# A minibinder against an alphaproteobacterial ribbon-helix-helix protein

The starting design was a 92-residue minibinder that laid two helices against a largely helical face of a ribbon-helix-helix domain-containing protein from Alphaproteobacteria. All structures and effects on binding described here were computed, not measured in a laboratory.

Target sequence: MTGTIVKRSIEIAGHRTSISLEDAFWAALKDIAAIEGKTLRALIAEIDSSRGGTNLSSAIRLRVLAHYRHP

Starting design: EEEEEEEEEEEEEEEEERRLKRFMDVHSVAMNTYKRAKENGNEDEAAEIFREEAREALSSAEKYLERVKDPELRKALKEFIKALREFLKEIS

Computed backbone of the complex, before any changes:
């Protein structure tokens, strides 16, 4: 069973942004936000502001993978 | 060997196990996403970046296997390592 991609809307800096992610990545992103002591919205805003030309959902996946890359 | 209070060691072990479960989960999903993209003829730079991530993930998984004691997690981890090795062979 592959992970199902779910489309979610979130408001960042006064505008709505659509994010398409597998549940595993979304849950992991929420865990990372909690670990860093920030809201999920704040973490996504940080990723959005630093992603350059990369698709936001892809930037989130890369951020999650990097977080768990090492034990 | 570092000695810690027994309660602190249990808490650290539980945190490591939770981190391991998340690690396996997100990397397994990523492998499936790459396989789906490859089947549709969509190999891109993101897939190439994941190839490097898979190599790093295998190294990390082997380090986890040295430390994790729970039999159910060890079994899952060995299966995950096998899947990573097979994946890396397919994309090498």
């Amino acid at each position: 069973m592959t992970g199902t991609i779910v489309k979610r809307s979130i408001e960042i800096a006064g505008h709505r942004t659509s994010i398409s992610l597998e549940d595993a990545f979304w849950a992991a992103l929420k865990d990372i936000a909690a670990i860093e002591g920030k809201t999920l919205r704040a973490l996504i805003a940080e990723i959005d502001s630093s992603r350059g030309g990369t698709n936001l959902s892809s930037a989130i996946r890369l951020r999650v993978l990097a977080h768990y890359r090492h034990p | 060997e570092e000695e810690e209070e027994e309660e602190e060691e249990e808490e650290e072990e539980e945190e490591e196990e939770r981190r391991l479960k998340r690690f396996m989960d997100v990397h397994s999903v990523a492998m499936n996403t790459y396989k789906r993209a490859k089947e549709n003829g969509n190999e891109d730079e993101a897939a190439e970046i994941f190839r490097e991530e898979a190599r790093e993930a295998l190294s990390s998984a082997e380090k986890y296997l040295e430390r994790v004691k729970d039999p159910e997690l060890r079994k899952a981890l060995k299966e995950f390592i096998k899947a990573l090795r097979e994946f890396l062979k397919e994309i090498s």

On the binder's first helix, Val26 sat in a hydrophobic patch formed by target Ala24, Phe25, Val64 and Leu65, while Arg19, Arg22 and Phe23 gathered around target Tyr68. The second helix ran past target Leu62, Leu65, Arg69 and Pro71. Each variant was made from the running best, initially the starting design, and compared with it. Residues belong to the binder unless marked as the target's.

## Around target Leu65, Tyr68 and the C-terminal tail

Variant 1 combined Arg19→Val and Glu53→Leu. Arg19 had hydrogen-bonded to the backbone of target His67 and His70 and rested on target Tyr68; Glu53 had touched target Leu65 and formed a salt bridge with target Arg69. In a word, predicted binding was worse. Val19 lay against target Tyr68 and Pro71, and Leu53 found no lasting contact. Valine's side chain cannot donate hydrogen bonds, which may explain part of the loss.

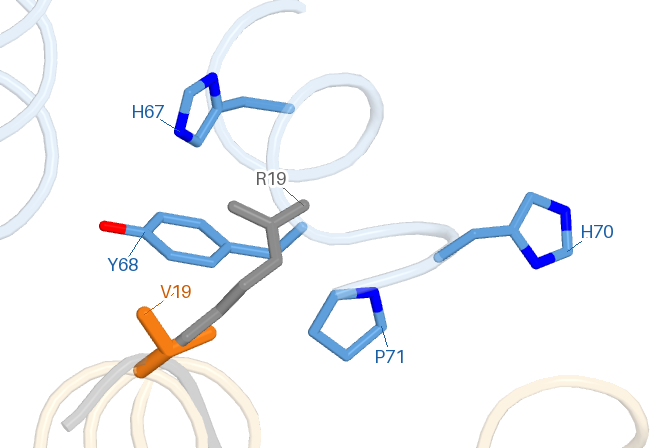
Arg19→Val beside target His67, Tyr68, His70 and Pro71, with the old side chain gray, the new one orange and target residues blue. These views use one predicted model apiece and draw its polar contacts as dashes; the text counts only contacts that most of the models share.

Variant 2 carried Arg19→Lys, Phe23→Gln and Val26→Ile, altering two neighbors of target Tyr68 and the valine in the hydrophobic patch. The prediction amounted to a large setback. The binder could no longer be placed reliably, so its contacts were unknown. A shorter basic side chain, a missing aromatic ring or a bulkier β-branched residue could each have contributed.

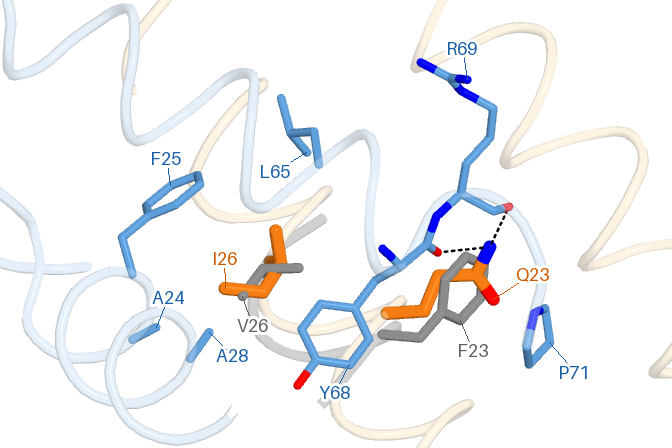
Val26→Ile and Phe23→Gln near target Phe25, Leu65 and Tyr68.

Variant 3 introduced Arg19→Lys, Arg22→Asn and Thr33→Val. Arg19 had held the target backbone, Arg22 had paired with target Asp31 while lying across target Ala27, Ala28 and Tyr68, and Thr33 had hydrogen-bonded to target Glu22. If made, these substitutions would be expected to compromise binding. Lys19 had no stable partner, Asn22 kept only target Tyr68, and Val33 met target Arg61. The loss of polar interactions across these sites was the likely cost.

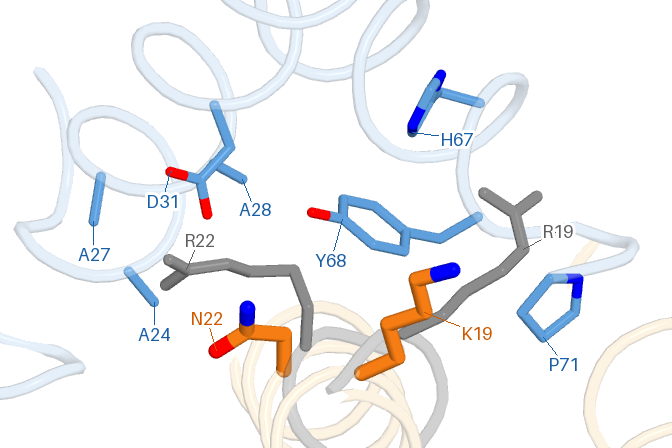
Arg22→Asn and Arg19→Lys near target Asp31, His67 and Tyr68.

Variant 4 comprised Asp25→Thr, Val26→Gly and Glu53→Arg. Asp25 had grazed target Ala24, Val26 had occupied the patch, and Glu53 had paired with target Arg69. With these substitutions, the modelled binder appeared to bind far less tightly. No dependable arrangement emerged. Glycine may have emptied the patch and loosened the helix, while Arg53 may have repelled target Arg69.

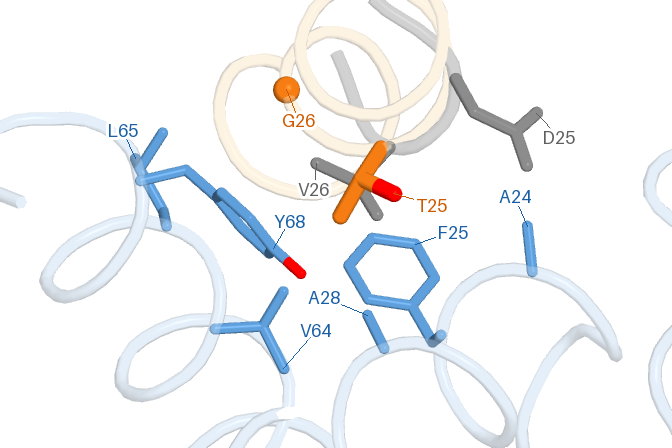
Val26→Gly and Asp25→Thr against target Ala24, Phe25, Val64 and Leu65.

Variant 5 paired Arg18→Lys with Phe23→Asp. Arg18 had formed a salt bridge with target Asp31, and Phe23 had leaned on target Tyr68. The computed verdict was strongly detrimental. The binder's position became uncertain. Putting a carboxylate where two aromatic rings had met was a plausible cause, though its effect was not separated from the lysine's.

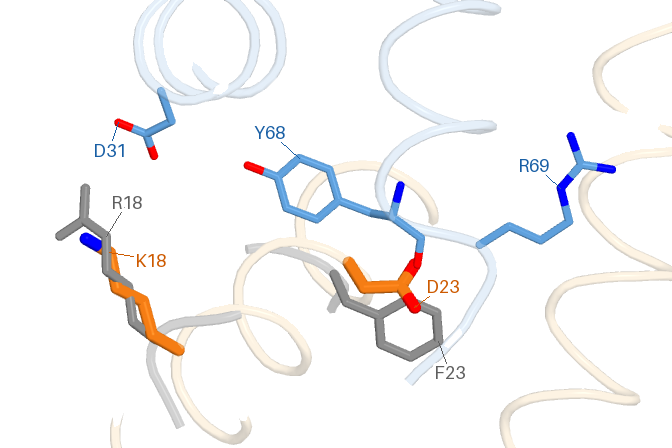
Phe23→Asp and Arg18→Lys with target Asp31, Tyr68 and Arg69.

Variant 6 made only Glu53→Ser, replacing the glutamate that touched target Leu65 and paired with target Arg69. Following this substitution, predicted binding was enhanced, and the variant became the running best. Ser53 only brushed target Leu65, but Phe23 gained target Arg69 and His70, and Arg19 gained target Pro71. Val26 lost target Leu65, and Ser60 its hydrogen bond to the target backbone. A small side chain perhaps let the target's tail settle against the first helix.

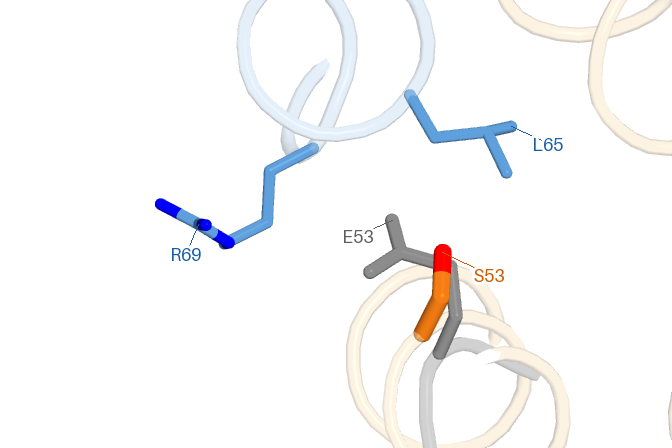
Glu53→Ser beside target Leu65 and Arg69.

Variant 7 made Tyr64→Arg, where the ring had rested on target Pro71. The predicted effect was, in a word, neutral, and the substitution was not kept. Arg64 still lay on that proline, and Glu56 picked up target His70. Arginine's aliphatic stem apparently stood in for the ring.

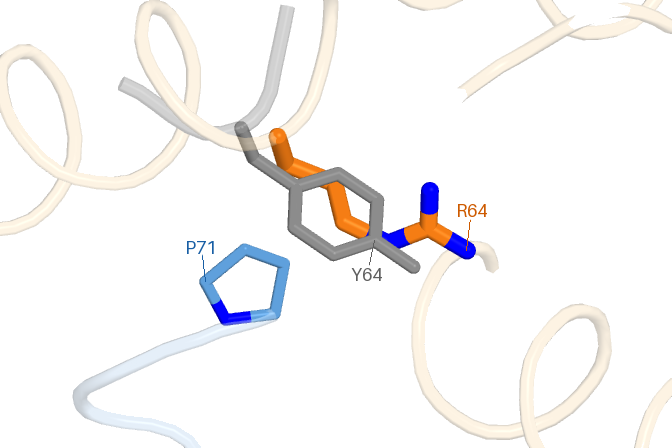
Tyr64→Arg next to target Pro71.

Variant 8 combined Arg19→Glu and Arg22→Tyr, replacing the arginines that bonded to target His67 and His70 and to target Asp31, respectively. In summary, it was a major predicted setback. No trustworthy complex was obtained. Glutamate cannot donate hydrogen bonds to backbone carbonyls and tyrosine cannot replace a salt bridge, so both attachments were probably lost.

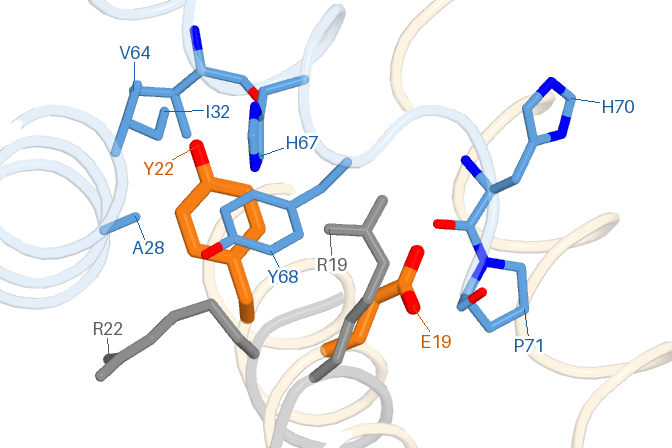
Arg22→Tyr and Arg19→Glu, laid onto the earlier design's pose, near target Ala28, His67, Tyr68 and His70.

## The patch between target Phe25 and Leu65

Variant 9 carried Ala30→Phe and Phe50→Ile, both at residues that had touched target Leu65. Making this pair would probably weaken binding, according to the prediction. Phe30 reached target Phe25 as well as Leu65, Ile50 made no consistent contact, and Val26 traded target Tyr68 for Leu65. The new ring may have shifted the first helix without compensating for the ring removed from the second.

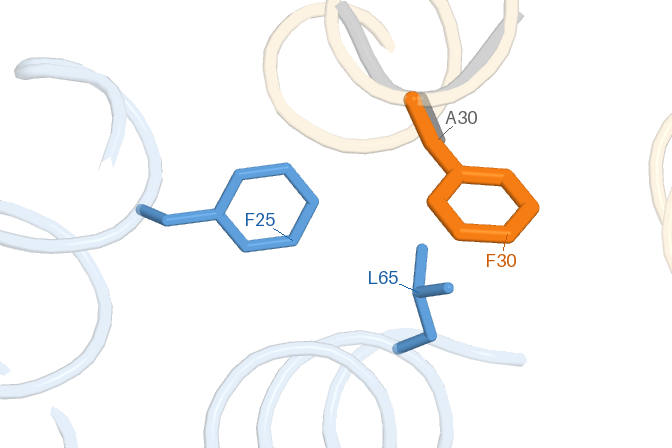
Ala30→Phe with target Phe25 and Leu65.

Variant 10 introduced Arg22→His, Asp25→Leu and Val26→Tyr. Arg22 had paired with target Asp31, Asp25 had skimmed target Ala24, and Val26 had contacted target Val64 and Tyr68. With these changes, the binder was predicted to hold the target much less tightly. Its placement was unresolved. Tyrosine may have been too large for the patch, and histidine was unlikely to preserve the salt bridge.

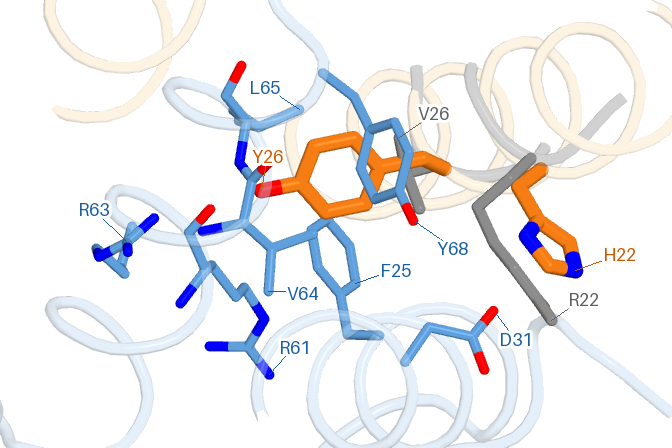
Val26→Tyr and Arg22→His, overlaid on the earlier design's pose, near target Phe25, Asp31, Val64 and Tyr68.

Variant 11 paired Glu15→Arg with His27→Trp. Glu15 had no regular target partner, whereas His27 had touched target Leu65 and hydrogen-bonded to the backbone of target Tyr68. The modelled verdict was beneficial, and both substitutions entered the running best. Trp27 kept both interactions, and Arg15 remained unengaged. Val26 regained target Leu65, while Phe23 lost target Arg69 and Ile49 lost target Leu62. The indole may have covered more hydrophobic surface while still donating a hydrogen bond, but the charge reversal could also have mattered.

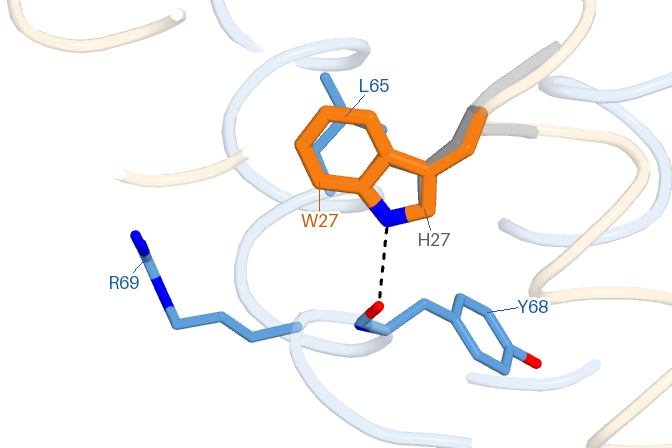
His27→Trp beside target Leu65, Tyr68 and Arg69.

Variant 12 comprised Val26→Glu, Ser53→Asp and Ala61→Leu. Val26 had nestled among target Phe25, Val64, Leu65 and Tyr68, Ser53 had hydrogen-bonded to target Arg69, and Ala61 had just reached target Pro71. Following these substitutions, computed binding was greatly reduced. The binder had no credible docking position. Burying a charge in the patch was a likely penalty, although the other changes could have added to it.

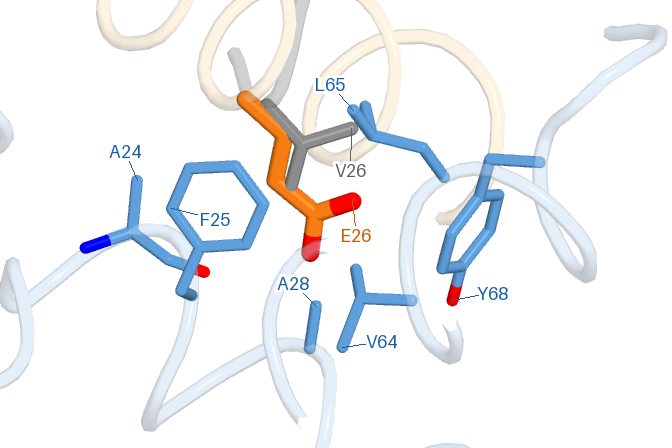
Val26→Glu, superimposed on the earlier design's pose, among target Phe25, Val64, Leu65 and Tyr68.

Variant 13 combined Val26→Leu, in the same patch, with Glu45→Asn and Ala46→Glu, at positions lacking persistent target contacts. One word summed up the prediction: better. All three were carried forward. Leu26 spanned target Ala24, Phe25, Ala28, Val64 and Tyr68, Glu46 grazed target Asn55 and Ser58, and Asn45 stayed free. Arg22 gained a hydrogen bond to target Tyr68, Phe23 regained target Arg69 and Ile49 met target Thr54, though Arg18 lost its salt bridge and Arg19 some hydrogen bonding. Leucine plausibly filled the patch more fully and suited the helix, but it was not tested alone.

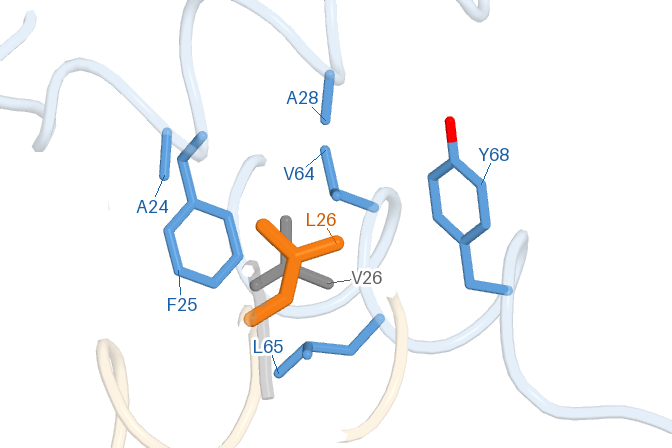
Val26→Leu among target Ala24, Phe25, Ala28, Val64 and Tyr68.

Variant 14 made Val29→Ile, where valine had rested on target Glu22 and Phe25. The prediction amounted to a neutral change, and Val29 stayed. Isoleucine touched the same residues, suggesting that its extra carbon found little more to cover.

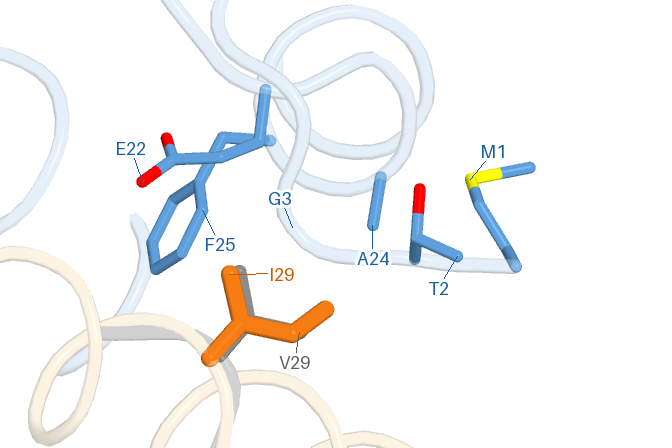
Val29→Ile near target Glu22, Ala24 and Phe25.

## Target Arg69 and the edges of the interface

Variant 15 carried Phe23→Trp and Glu56→Arg. Phe23 had lain against target Tyr68 and Arg69, and Glu56 had formed a salt bridge with the latter. If made, the pair would be expected to leave binding about the same, and it was not adopted. Trp23 kept those contacts and added a hydrogen bond to the backbone of target Leu65, while Arg56 put a positive charge beside target Arg69. Either the effects cancelled or both were small.

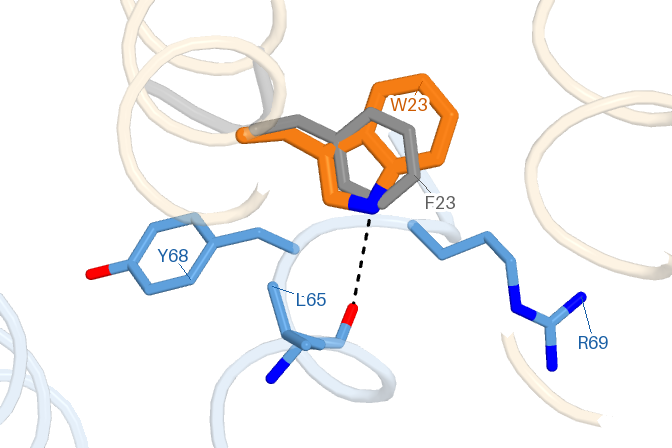
Phe23→Trp with target Leu65, Tyr68 and Arg69.

Variant 16 paired Glu16→Met with Tyr64→Arg. Glu16 had made no sustained contact; Tyr64 had touched target His70 and Pro71 and hydrogen-bonded to the former's backbone. With this pair, the modelled binder appeared to bind more tightly, and it became the running best. Both new residues met target Pro71, and Arg64 bonded to the backbone of target Arg69. Arg19 recovered target His70 and Pro71, and Phe50 target Leu65. Tyr64→Arg alone had been neutral, hinting that methionine's nonpolar contact helped, though that comparison involved an earlier design.

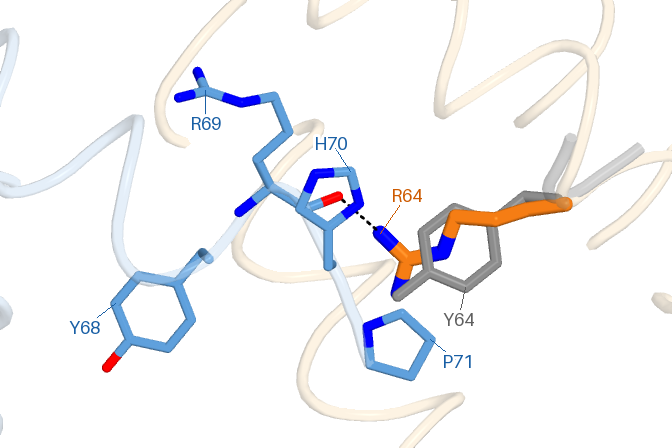
Tyr64→Arg beside target Arg69, His70 and Pro71.

Variant 17 made Glu56→Arg alone, replacing the salt-bridge partner of target Arg69. The computed verdict was inconsequential, and Glu56 remained. Arg56 lay against that arginine despite their like charges. The salt bridge therefore seemed to contribute little, perhaps because water screened it.

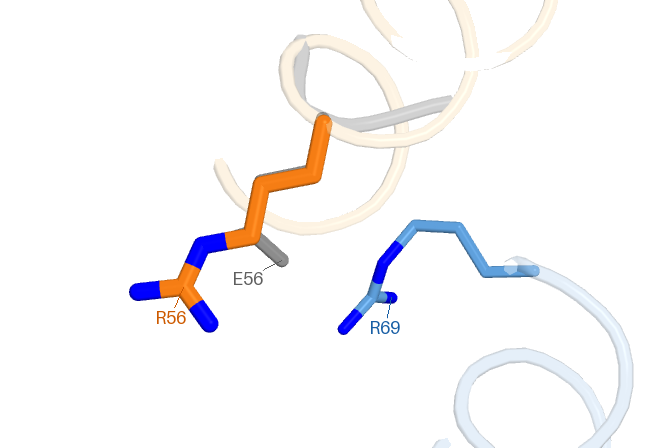
Glu56→Arg next to target Arg69.

Variant 18 made Ile49→Ala, where isoleucine had contacted target Thr54 and Leu62. Following the substitution, predicted binding was essentially unaltered, and Ile49 was retained. Ala49 scarcely reached target Leu62, and Phe50 lost target Arg61 and Leu62. Glu46 moved from target Ser58 toward target Thr54 and the backbone of target Asn55, which may have compensated.

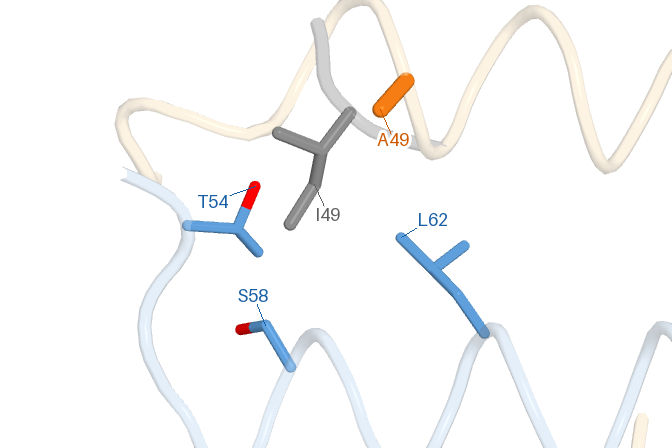
Ile49→Ala near target Thr54, Ser58 and Leu62.

Variant 19 made Val29→Ala, at the residue lying on target Glu22 and Phe25. In a word, the predicted result was worse, so Val29 stayed. Alanine kept both neighbors, and its own contacts did not explain the drop. Farther away, Phe23 lost target Tyr68 and Arg69, and target Pro71 left Met16 for binder Leu20, Phe23 and Ser60. The smaller side chain may have let the helix shift.

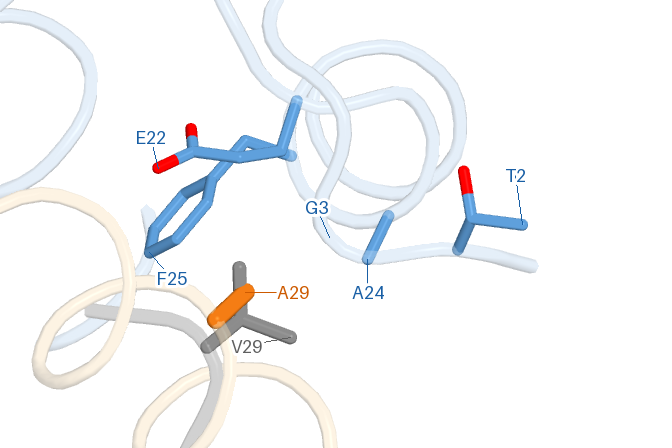
Val29→Ala near target Glu22, Ala24 and Phe25.

## The whole interface

The best design overall was variant 16, predicted to bind far better than the starting design. It carried Glu15→Arg, Glu16→Met, Val26→Leu, His27→Trp, Glu45→Asn, Ala46→Glu, Glu53→Ser and Tyr64→Arg.

Final design: EEEEEEEEEEEEEERMERRLKRFMDLWSVAMNTYKRAKENGNEDNEAEIFRESAREALSSAEKRLERVKDPELRKALKEFIKALREFLKEIS

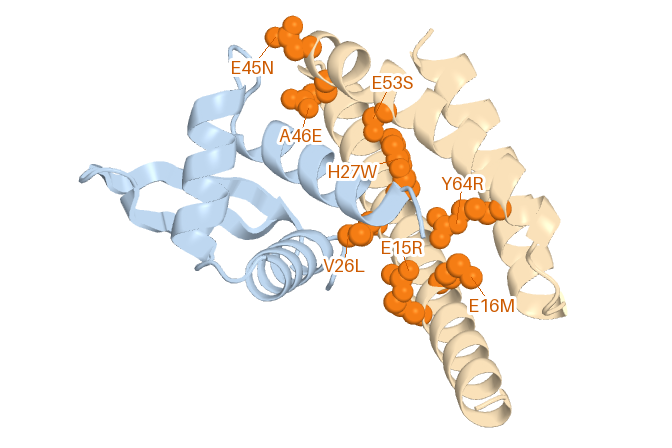
The final complex, with the target pale blue, the binder pale orange and side chains that differ from the start as orange spheres.

The predictions favored a hydrophobic center: leucine at binder position 26 in the patch around target Phe25 and Val64, an aromatic ring at 23 against target Tyr68, and Trp27 and Phe50 over target Leu65. Position 29 accepted valine or isoleucine but fared worse with alanine. Beside this center, they favored Arg19 bonding to the backbone of target His67 and His70, and Arg22 pairing with target Asp31.

Toward the target's tail, the preference was for a small serine at 53, with Met16 and Arg64 flanking target Pro71. The charge at 56 and the bulk at 49 mattered little.

The predictions argued against replacing Arg19 or Arg22, putting glutamine or aspartate at 23, or putting glycine, isoleucine, tyrosine or glutamate at 26. Those warnings, like most of the preferences in the center, came from combined substitutions, so they apply more firmly to the combinations than to any single residue.